Substitutions in an antibody against bacterial acylphosphatase

A lysine on one strand of this bacterial acylphosphatase forms the only salt bridge with the starting antibody Fv, at a site spanning strands and a helix. All structures and binding outcomes here come from computational prediction, not measurement.

Target: MPSIKRIHLIIHGIVQGVNFRFSTRQKALSLGLKGWVRNKKDGSVEAVAEGSEEAISEFIKWCNIGPEMANVTKVQIKEVTASSMLGKFSIEF

Starting design: VH: DVQLVESGGGLVQPGGSRKLSCAASGFTLLFYSMHWVRQAPEKGLEWVAYINQIGNQKYYADTVKGRFTISRDNPKNTLFLQMTSLRSEDTAMYYCARDKYYVPYYIDAFDVWGAGTTVTVSS VL: DIQLTQSPASLAVSLGQRVTISCRASESLLSDGYDSLQWYQQKPGQPPKLLIYAASKLASGVPARFSGSGSGTDFSLNIHPVEEDDIAMYFCQQLESHTATFGGGTKLEIK

Predicted structure:
């Protein structure tokens, strides 16, 4: 049985002002993921997602593409250990 | 025990083809961009190819562009290098390397290398 | 394309001495406060091993007698004190976006 995984992502490119955070939340909720997504000051998008290995795999695939108006150029991923509980996938500021 | 193991090397004639494999164990390949690097006998290191986590971005050194194709099978935790139109100057030890992203520095480095597999192109 | 020029091409030193290996980049490697300049060690018959990333940061498990310095276009790898285990080839590397360039390498031998 796949175990629960938690990942931290930083998504680079033309990713702010293109509906990325809302589209990411929509995708994550459809996959049953917990976590959050936010804009960073440097123009990137940061996310944390937790769920089954299968759901995480689909989320990573989506993050490499993004919504129609985005242009994703690099996705950095780090597997992390759970240090706090995550809630329903949200947009953070 | 994070490990990368290359295979598929050997002797091949000029103009021939060869597909290299790189099996990853101890970590999930999907989480990492991957590279191929080669080293001709008694020579330095030459970067060959890059592939991102899902395989929708690929880049190649000018010396191999149009002849080599990097690919990955994430469910099988395996990276590949398809080589065609091989030339004598492609003779080398071929390494796969894992691209680790270092936060907070935002710097990539090759933190895990396989032991390599040798391709020899000779008539 | 960024070029990396390593010097010297080879050197031999006595145990316990200091070694300095130079790497010069054709363009500045500095971005957002950090340089994308790595150092790798390759012992005979072995694959490369990461020693230094971001010009000066030691990779996990690397002894403190290795250190990296420099910024922009001029970088150095220092080994002090040199031990017999340090017989190897040393390569600098830049990694910009998706592609990498390696220096020509430096062969270290013990007298």
């Amino acid at each position: 049985m796949p175990s629960i995984k938690r990942i931290h992502l930083i998504i680079h490119g033309i990713v702010q002002g293109v509906n990325f955070r809302f589209s990411t939340r929509q995708k994550a909720l459809s996959l049953g993921l917990k976590g959050w997504v936010r804009n960073k000051k440097d123009g990137s998008v940061e996310a944390v997602a937790e769920g089954s290995e299968e759901a995480i795999s689909e989320f990573i695939k989506w993050c490499n593409i993004g919504p129609e108006m985005a242009n994703v150029t690099k996705v950095q991923i780090k597997e992390v250990t759970a240090s706090s509980m995550l809630g329903k996938f949200s947009i953070e500021f | 025990d994070v490990q990368l193991v290359e295979s598929g090397g050997g002797l091949v004639q000029p103009g021939g083809s060869r597909k290299l494999s790189c099996a990853a164990s101890g970590f999930t390949l999907l989480f990492y961009s991957m590279h191929w690097v080669r080293q001709a006998p008694e020579k330095g290191l030459e970067w060959v190819a890059y592939i991102n986590q899902i395989g929708n971005q690929k880049y190649y050194a000018d010396t191999v562009k149009g002849r080599f194709t990097i690919s990955r099978d994430n469910p099988k935790n395996t990276l590949f290098l398809q080589m065609t139109s091989l030339r004598s100057e492609d003779t080398a030890m071929y390494y796969c390397a894992r691209d680790k992203y270092y936060v907070p520095y935002y710097i990539d480095a090759f933190d895990v290398w396989g032991a390599g597999t040798t391709v020899t192109v000779s008539s | 394309d960024i070029q990396l020029t390593q010097s010297p091409a080879s050197l031999a030193v006595s145990l316990g001495q200091r070694v300095t290996i130079s790497c010069r980049a054709s363009e500045s490697l500095l971005s957002d406060g950090y340089d994308s300049l790595q150092w790798y060690q390759q012992k005979p018959g072995q694959p490369p091993k990461l020693l230094i990333y971001a010009a000066s940061k030691l990779a996990s498990g690397v002894p403190a007698r290795f250190s990296g310095s420099g910024s922009g276009t001029d970088f150095s790898l220092n080994i002090h004190p040199v031990e017999e285990d340090d017989i190897a080839m040393y390569f600098c590397q830049q990694l910009e976006s998706h592609t990498a360039t390696f220096g020509g390498g430096t062969k270290l031998e013990i007298k």

Residues are numbered sequentially along each chain, not by an antibody scheme. Each step alters the reference, meaning the best design so far, which is initially the starting design.

1. Problem: Heavy-chain D108, in CDR-H3, makes that salt bridge with target K74. What does D108→Y do? Solution: The modelled interface deteriorates sharply, and the reference stands. The variant cannot be placed confidently on the target. Losing the negative charge and adding a bulky ring may both contribute.

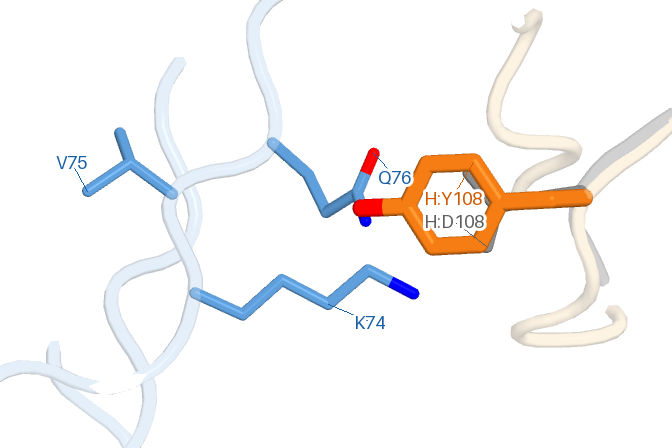
Heavy-chain D108→Y, overlaid on the earlier design's pose near target K74, V75 and Q76, with the old side chain gray, the new one orange and target residues blue. Here and below, any dashes link polar atoms that lie close in one sampled model; the text goes by what most predictions agree on, which may be fewer bonds.

2. Problem: How does the smaller heavy-chain substitution D108→V fare in place of the aspartate paired with target K74? Solution: It is predicted to be damaging and is dropped. Again no reliable pose emerges. Valine is compact but cannot pair with lysine, so bulk alone is unlikely to explain the trouble here.

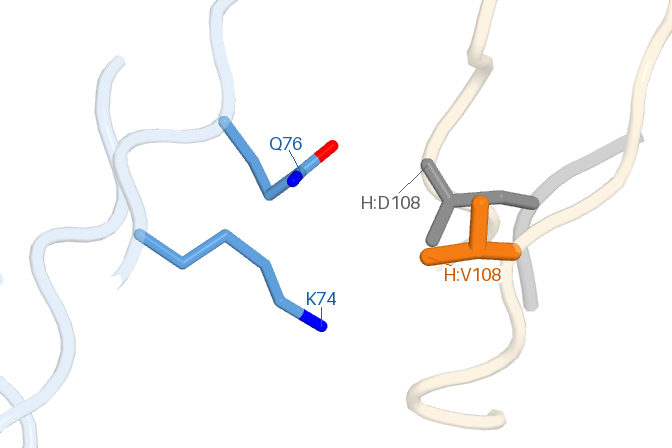
Heavy-chain D108→V beside target K74 and Q76.

3. Problem: Heavy-chain L30, in CDR-H1, rests against target helix residues S57 and I60. What follows from L30→I? Solution: The modelled interface improves, and this variant becomes the reference. I30 keeps both contacts and adds target K61. Elsewhere, heavy-chain Q57 meets target T73, heavy-chain Y101 meets target I10, and heavy-chain Y106 hydrogen-bonds to target K40, while heavy-chain F31 leaves target I77. Branching nearer the backbone may suit the helix surface and help neighbouring loops settle.

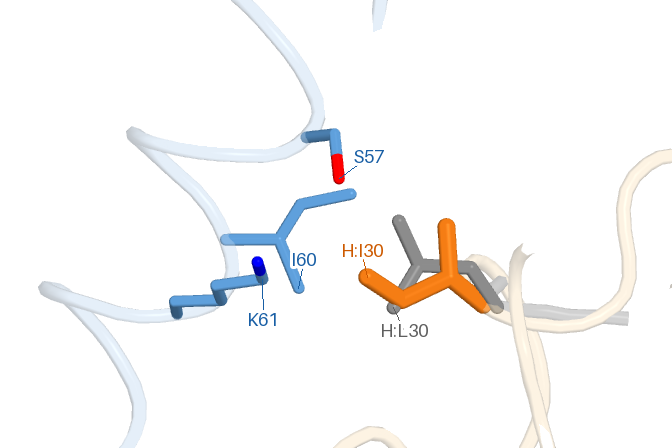
Heavy-chain L30→I with target S57, I60 and K61.

4. Problem: Heavy-chain D108 now hydrogen-bonds to target Q76 as well as pairing with target K74. What is the effect of D108→Q? Solution: The substitution is predicted to be severely damaging and is discarded. Its pose is uncertain. Glutamine can hydrogen-bond but is longer and neutral; together, the three replacements suggest a need for a short acidic side chain.

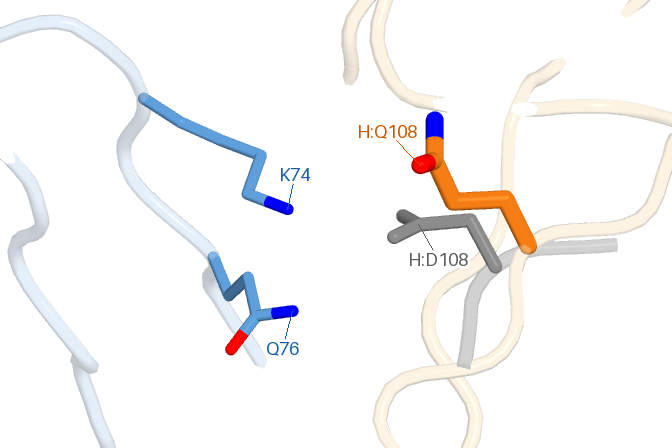
Heavy-chain D108→Q near target K74 and Q76.

5. Problem: Heavy-chain I30 lies against target S57, I60 and K61. How does the design respond to I30→W? Solution: The modelled interface deteriorates greatly, so isoleucine stays. No dependable binding arrangement is found. The indole ring is probably too large for a spot that accommodates leucine or isoleucine.

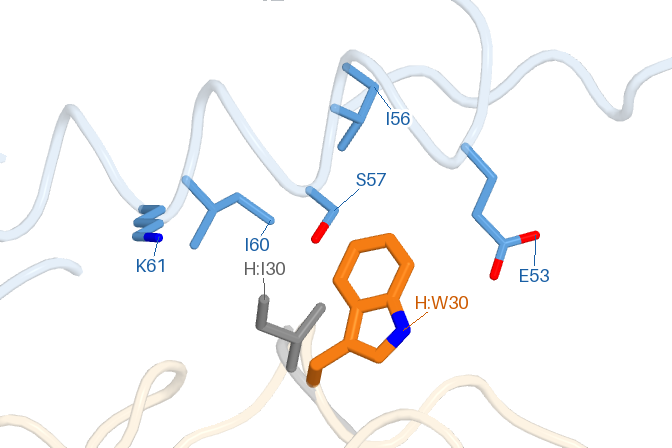
Heavy-chain I30→W among target E53, I56, S57, I60 and K61.

6. Problem: Heavy-chain I54, in CDR-H2, contacts K61, N64 and I65 on the target helix. What happens with I54→Q? Solution: A large deterioration of the modelled interface leaves the reference unchanged. The variant has no trustworthy pose. A polar amide is plausibly a poor partner for target I65 and the hydrocarbon stem of target K61.

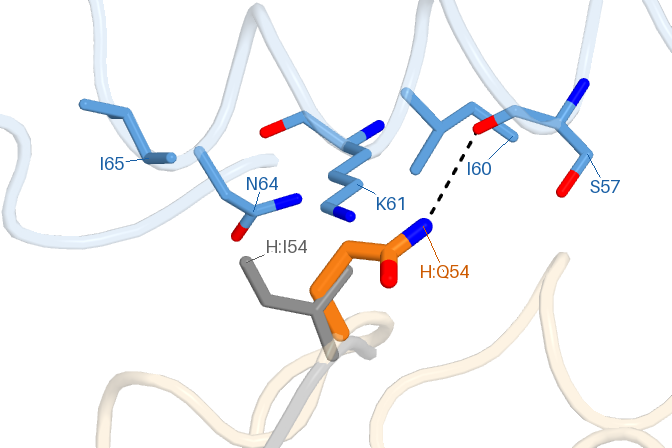
Heavy-chain I54→Q with target S57, I60, K61, N64 and I65.

7. Problem: Heavy-chain Y101, in CDR-H3, touches target strand residues I10 and Q76. What comes of removing its hydroxyl through Y101→F? Solution: This is predicted to be advantageous and is carried forward. F101 retains both contacts and reaches target I77. Heavy-chain F31 gains target K5 and heavy-chain Y32 hydrogen-bonds to target E79, although the bond from heavy-chain Y106 to target K40 disappears. A wholly nonpolar ring may sit more comfortably against the strands.

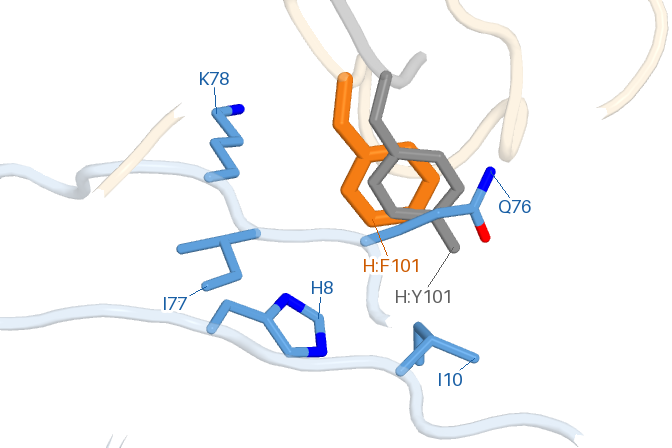
Heavy-chain Y101→F with target H8, I10, Q76, I77 and K78.

8. Problem: Heavy-chain K100, in CDR-H3, has no consistent contact with the target. What does the charge reversal K100→E do? Solution: The modelled interface improves, making this the new reference. E100 forms a salt bridge with target K78, while the bond between heavy-chain Y32 and target E79 is lost. Offering an acid to this lysine-bearing strand is the likely benefit.

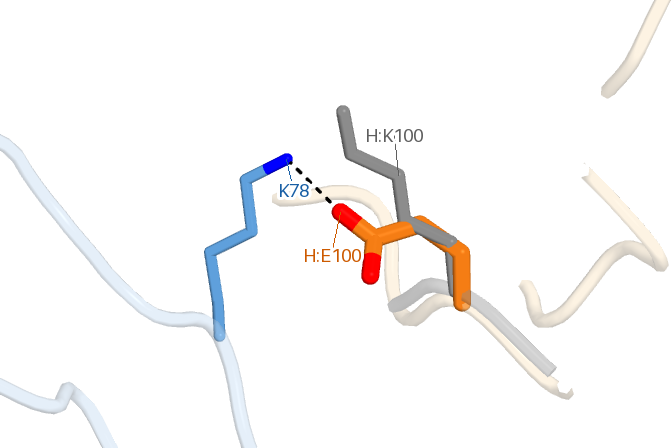
Heavy-chain K100→E and target K78.

9. Problem: Heavy-chain I54 still contacts target K61, N64 and I65. How does I54→Q fare in the updated reference? Solution: It is predicted to be strongly damaging and is rejected. Q54 touches target K61 and N64 but loses I65, which supports the inference that this position needs hydrophobic contact. Light-chain D32 also leaves the like-charged target D42, but any relief evidently fails to compensate.

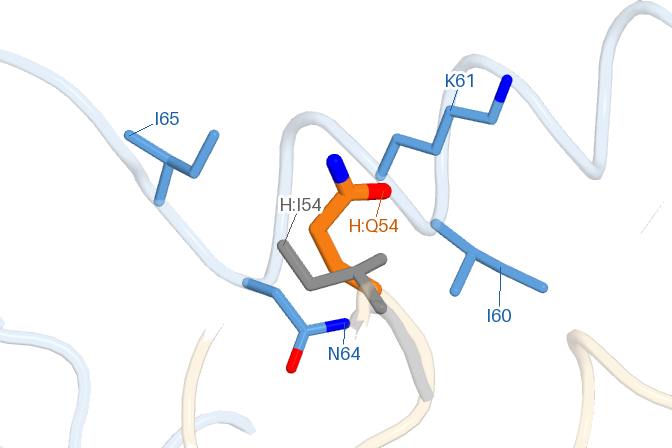
Heavy-chain I54→Q near target I60, K61, N64 and I65.

10. Problem: Heavy-chain T28, in CDR-H1, rests on target helix residue E53 and hydrogen-bonds to it. What results from T28→E? Solution: The modelled interface deteriorates markedly, and threonine is retained. E28 still touches target E53, but the hydrogen bond gives way to two nearby negative charges that probably repel. Heavy-chain Q57 also loses its bond to the backbone of target T73.

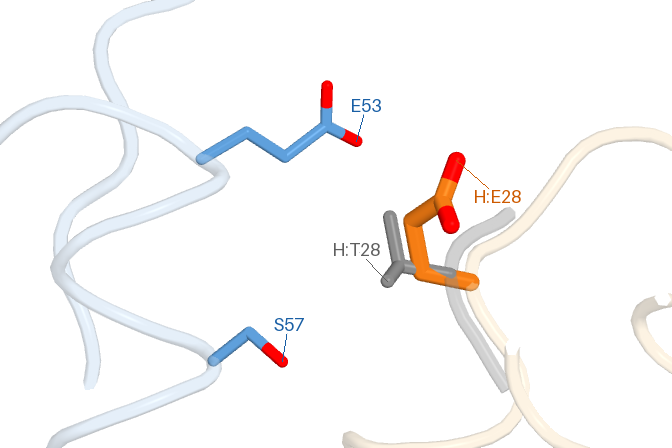
Heavy-chain T28→E beside target E53 and S57.

11. Problem: Heavy-chain V103, in CDR-H3, touches target strand residue H8. What is the outcome of V103→L? Solution: Leucine is predicted to be advantageous and joins the reference. It keeps target H8 and adds target K78. Its extra reach probably lets it span the two strands and cover part of the lysine's stem.

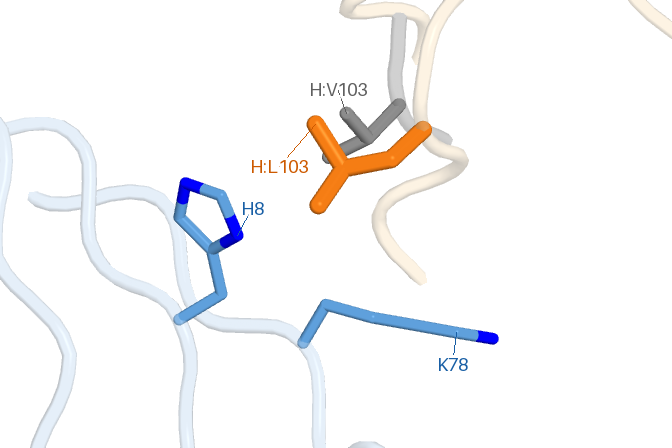
Heavy-chain V103→L with target H8 and K78.

12. Problem: Heavy-chain F31, in CDR-H1, contacts target K5, I7, I56, I60 and E79. What does F31→I change? Solution: The substitution is predicted to be tolerated, without displacing the reference. I31 touches only target I77 and E79, and light-chain H98 loses its hydrogen bond to the backbone of target T73. The contacts do not explain why these losses cost so little.

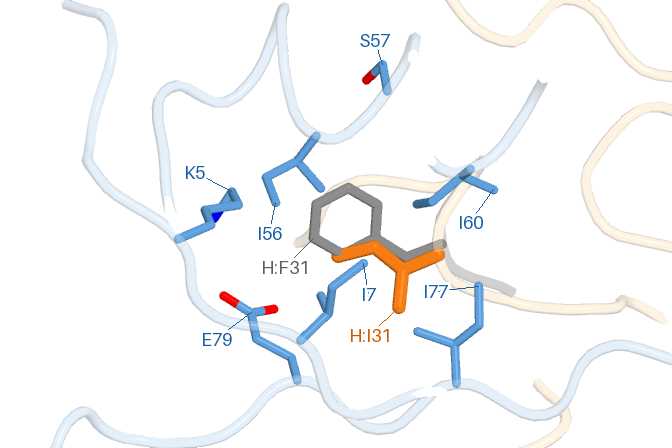
Heavy-chain F31→I among target K5, I7, I56, S57, I60, I77 and E79.

13. Problem: Heavy-chain F101 now lies against target I10, Q76, I77 and K78. What happens when F101→Y restores the hydroxyl? Solution: The modelled interface deteriorates steeply, so phenylalanine remains. Y101 trades target I10 for H8 and keeps the other contacts. In line with step 7, the hydroxyl may be hard to accommodate, though this small shift hardly explains the size of the effect.

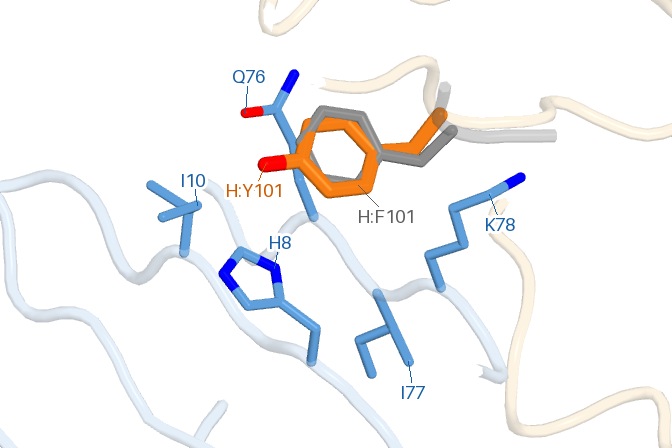
Heavy-chain F101→Y with target H8, I10, Q76, I77 and K78.

14. Problem: Heavy-chain Q57, in CDR-H2, hydrogen-bonds to the backbone of target V72 and T73 and leans on the latter. How does Q57→K fare? Solution: The modelled interface is about as good as before, and the reference is kept. The lysine only grazes those two residues, suggesting that the glutamine's bonds are dispensable.

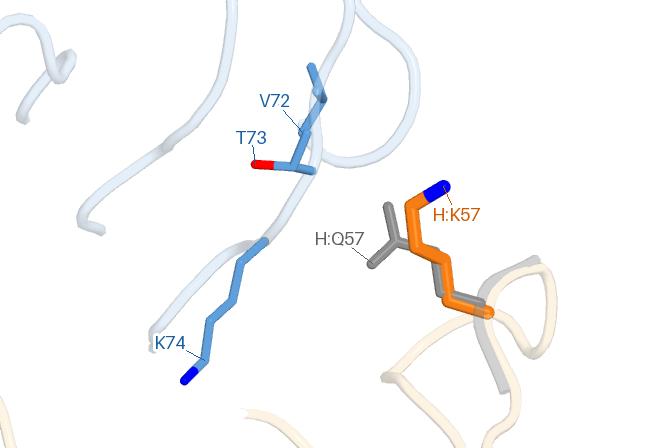
Heavy-chain Q57→K near target V72, T73 and K74.

15. Problem: Heavy-chain Y106, in CDR-H3, contacts target I10. What follows from removing its side chain with Y106→G? Solution: Glycine is predicted to be tolerated but brings no clear gain and is not adopted. It merely brushes target Q76. The tyrosine ring apparently contributes little.

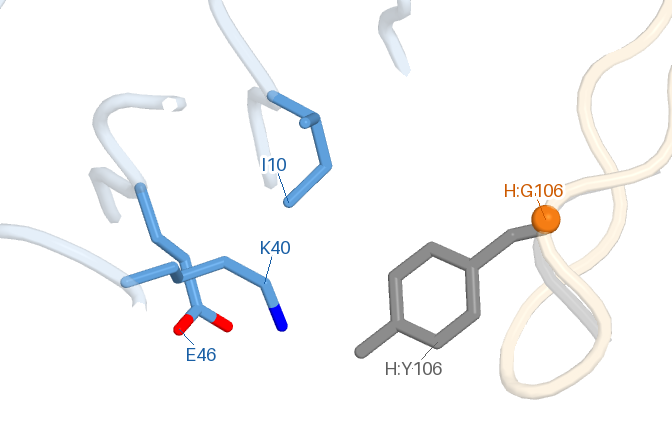
Heavy-chain Y106→G with target I10, K40 and E46.

16. Problem: Heavy-chain T28 touches and hydrogen-bonds to target E53. What is the effect of T28→Y? Solution: It is predicted to be damaging, though less so than glutamate, and is set aside. Y28 contacts target K5 and E53 without the hydrogen bond. Both replacements lose that bond, suggesting that threonine's short reach positions its hydroxyl well.

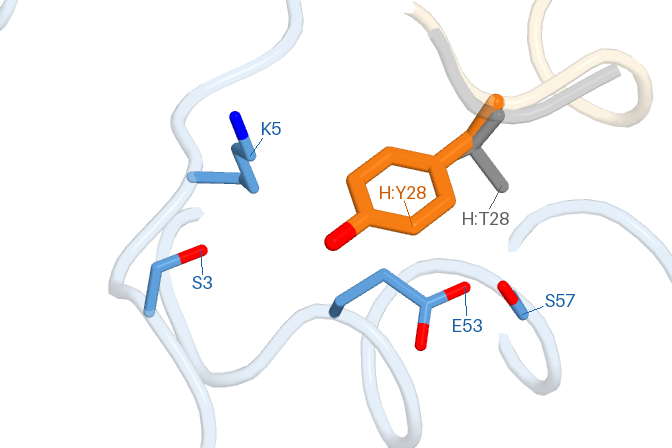
Heavy-chain T28→Y near target S3, K5, E53 and S57.

The best design is the reference from step 11, carrying heavy-chain L30→I/K100→E/Y101→F/V103→L. Its modelled interface is confidently placed and greatly improved over the start.

Final design: VH: DVQLVESGGGLVQPGGSRKLSCAASGFTLIFYSMHWVRQAPEKGLEWVAYINQIGNQKYYADTVKGRFTISRDNPKNTLFLQMTSLRSEDTAMYYCARDEFYLPYYIDAFDVWGAGTTVTVSS VL: DIQLTQSPASLAVSLGQRVTISCRASESLLSDGYDSLQWYQQKPGQPPKLLIYAASKLASGVPARFSGSGSGTDFSLNIHPVEEDDIAMYFCQQLESHTATFGGGTKLEIK

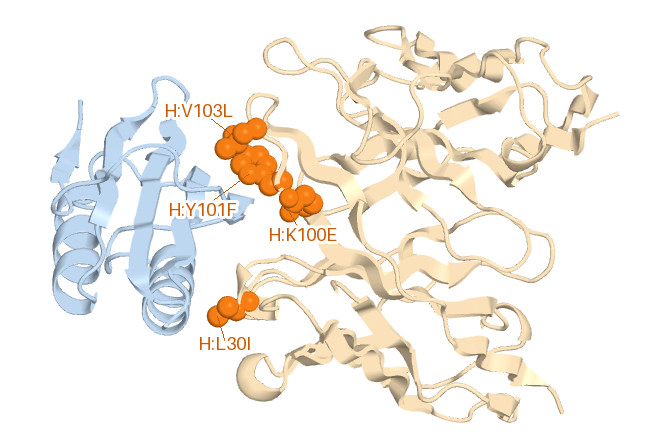
The whole final complex, with the target pale blue, the antibody pale orange and side chains that differ from the start as orange spheres.

Along the target helix, the predictions favor heavy-chain threonine at 28 to hydrogen-bond with target E53, isoleucine at 30 against target S57, I60 and K61, and isoleucine at 54 reaching target I65. On the strands, they favor heavy-chain phenylalanine at 101 over target I10, Q76, I77 and K78, leucine at 103 spanning target H8 and K78, and glutamate at 100 paired with target K78. Aspartate is preferred at heavy-chain 108, although in the final model it hydrogen-bonds to target Q76 and no longer shows the salt bridge with K74.

Heavy-chain positions 31, 57 and 106 each tolerate the one replacement tried. In the heavy chain, the predictions argue against an acid or large ring at 28, tryptophan at 30, a polar amide at 54, a ring hydroxyl at 101, and neutral replacements at 108.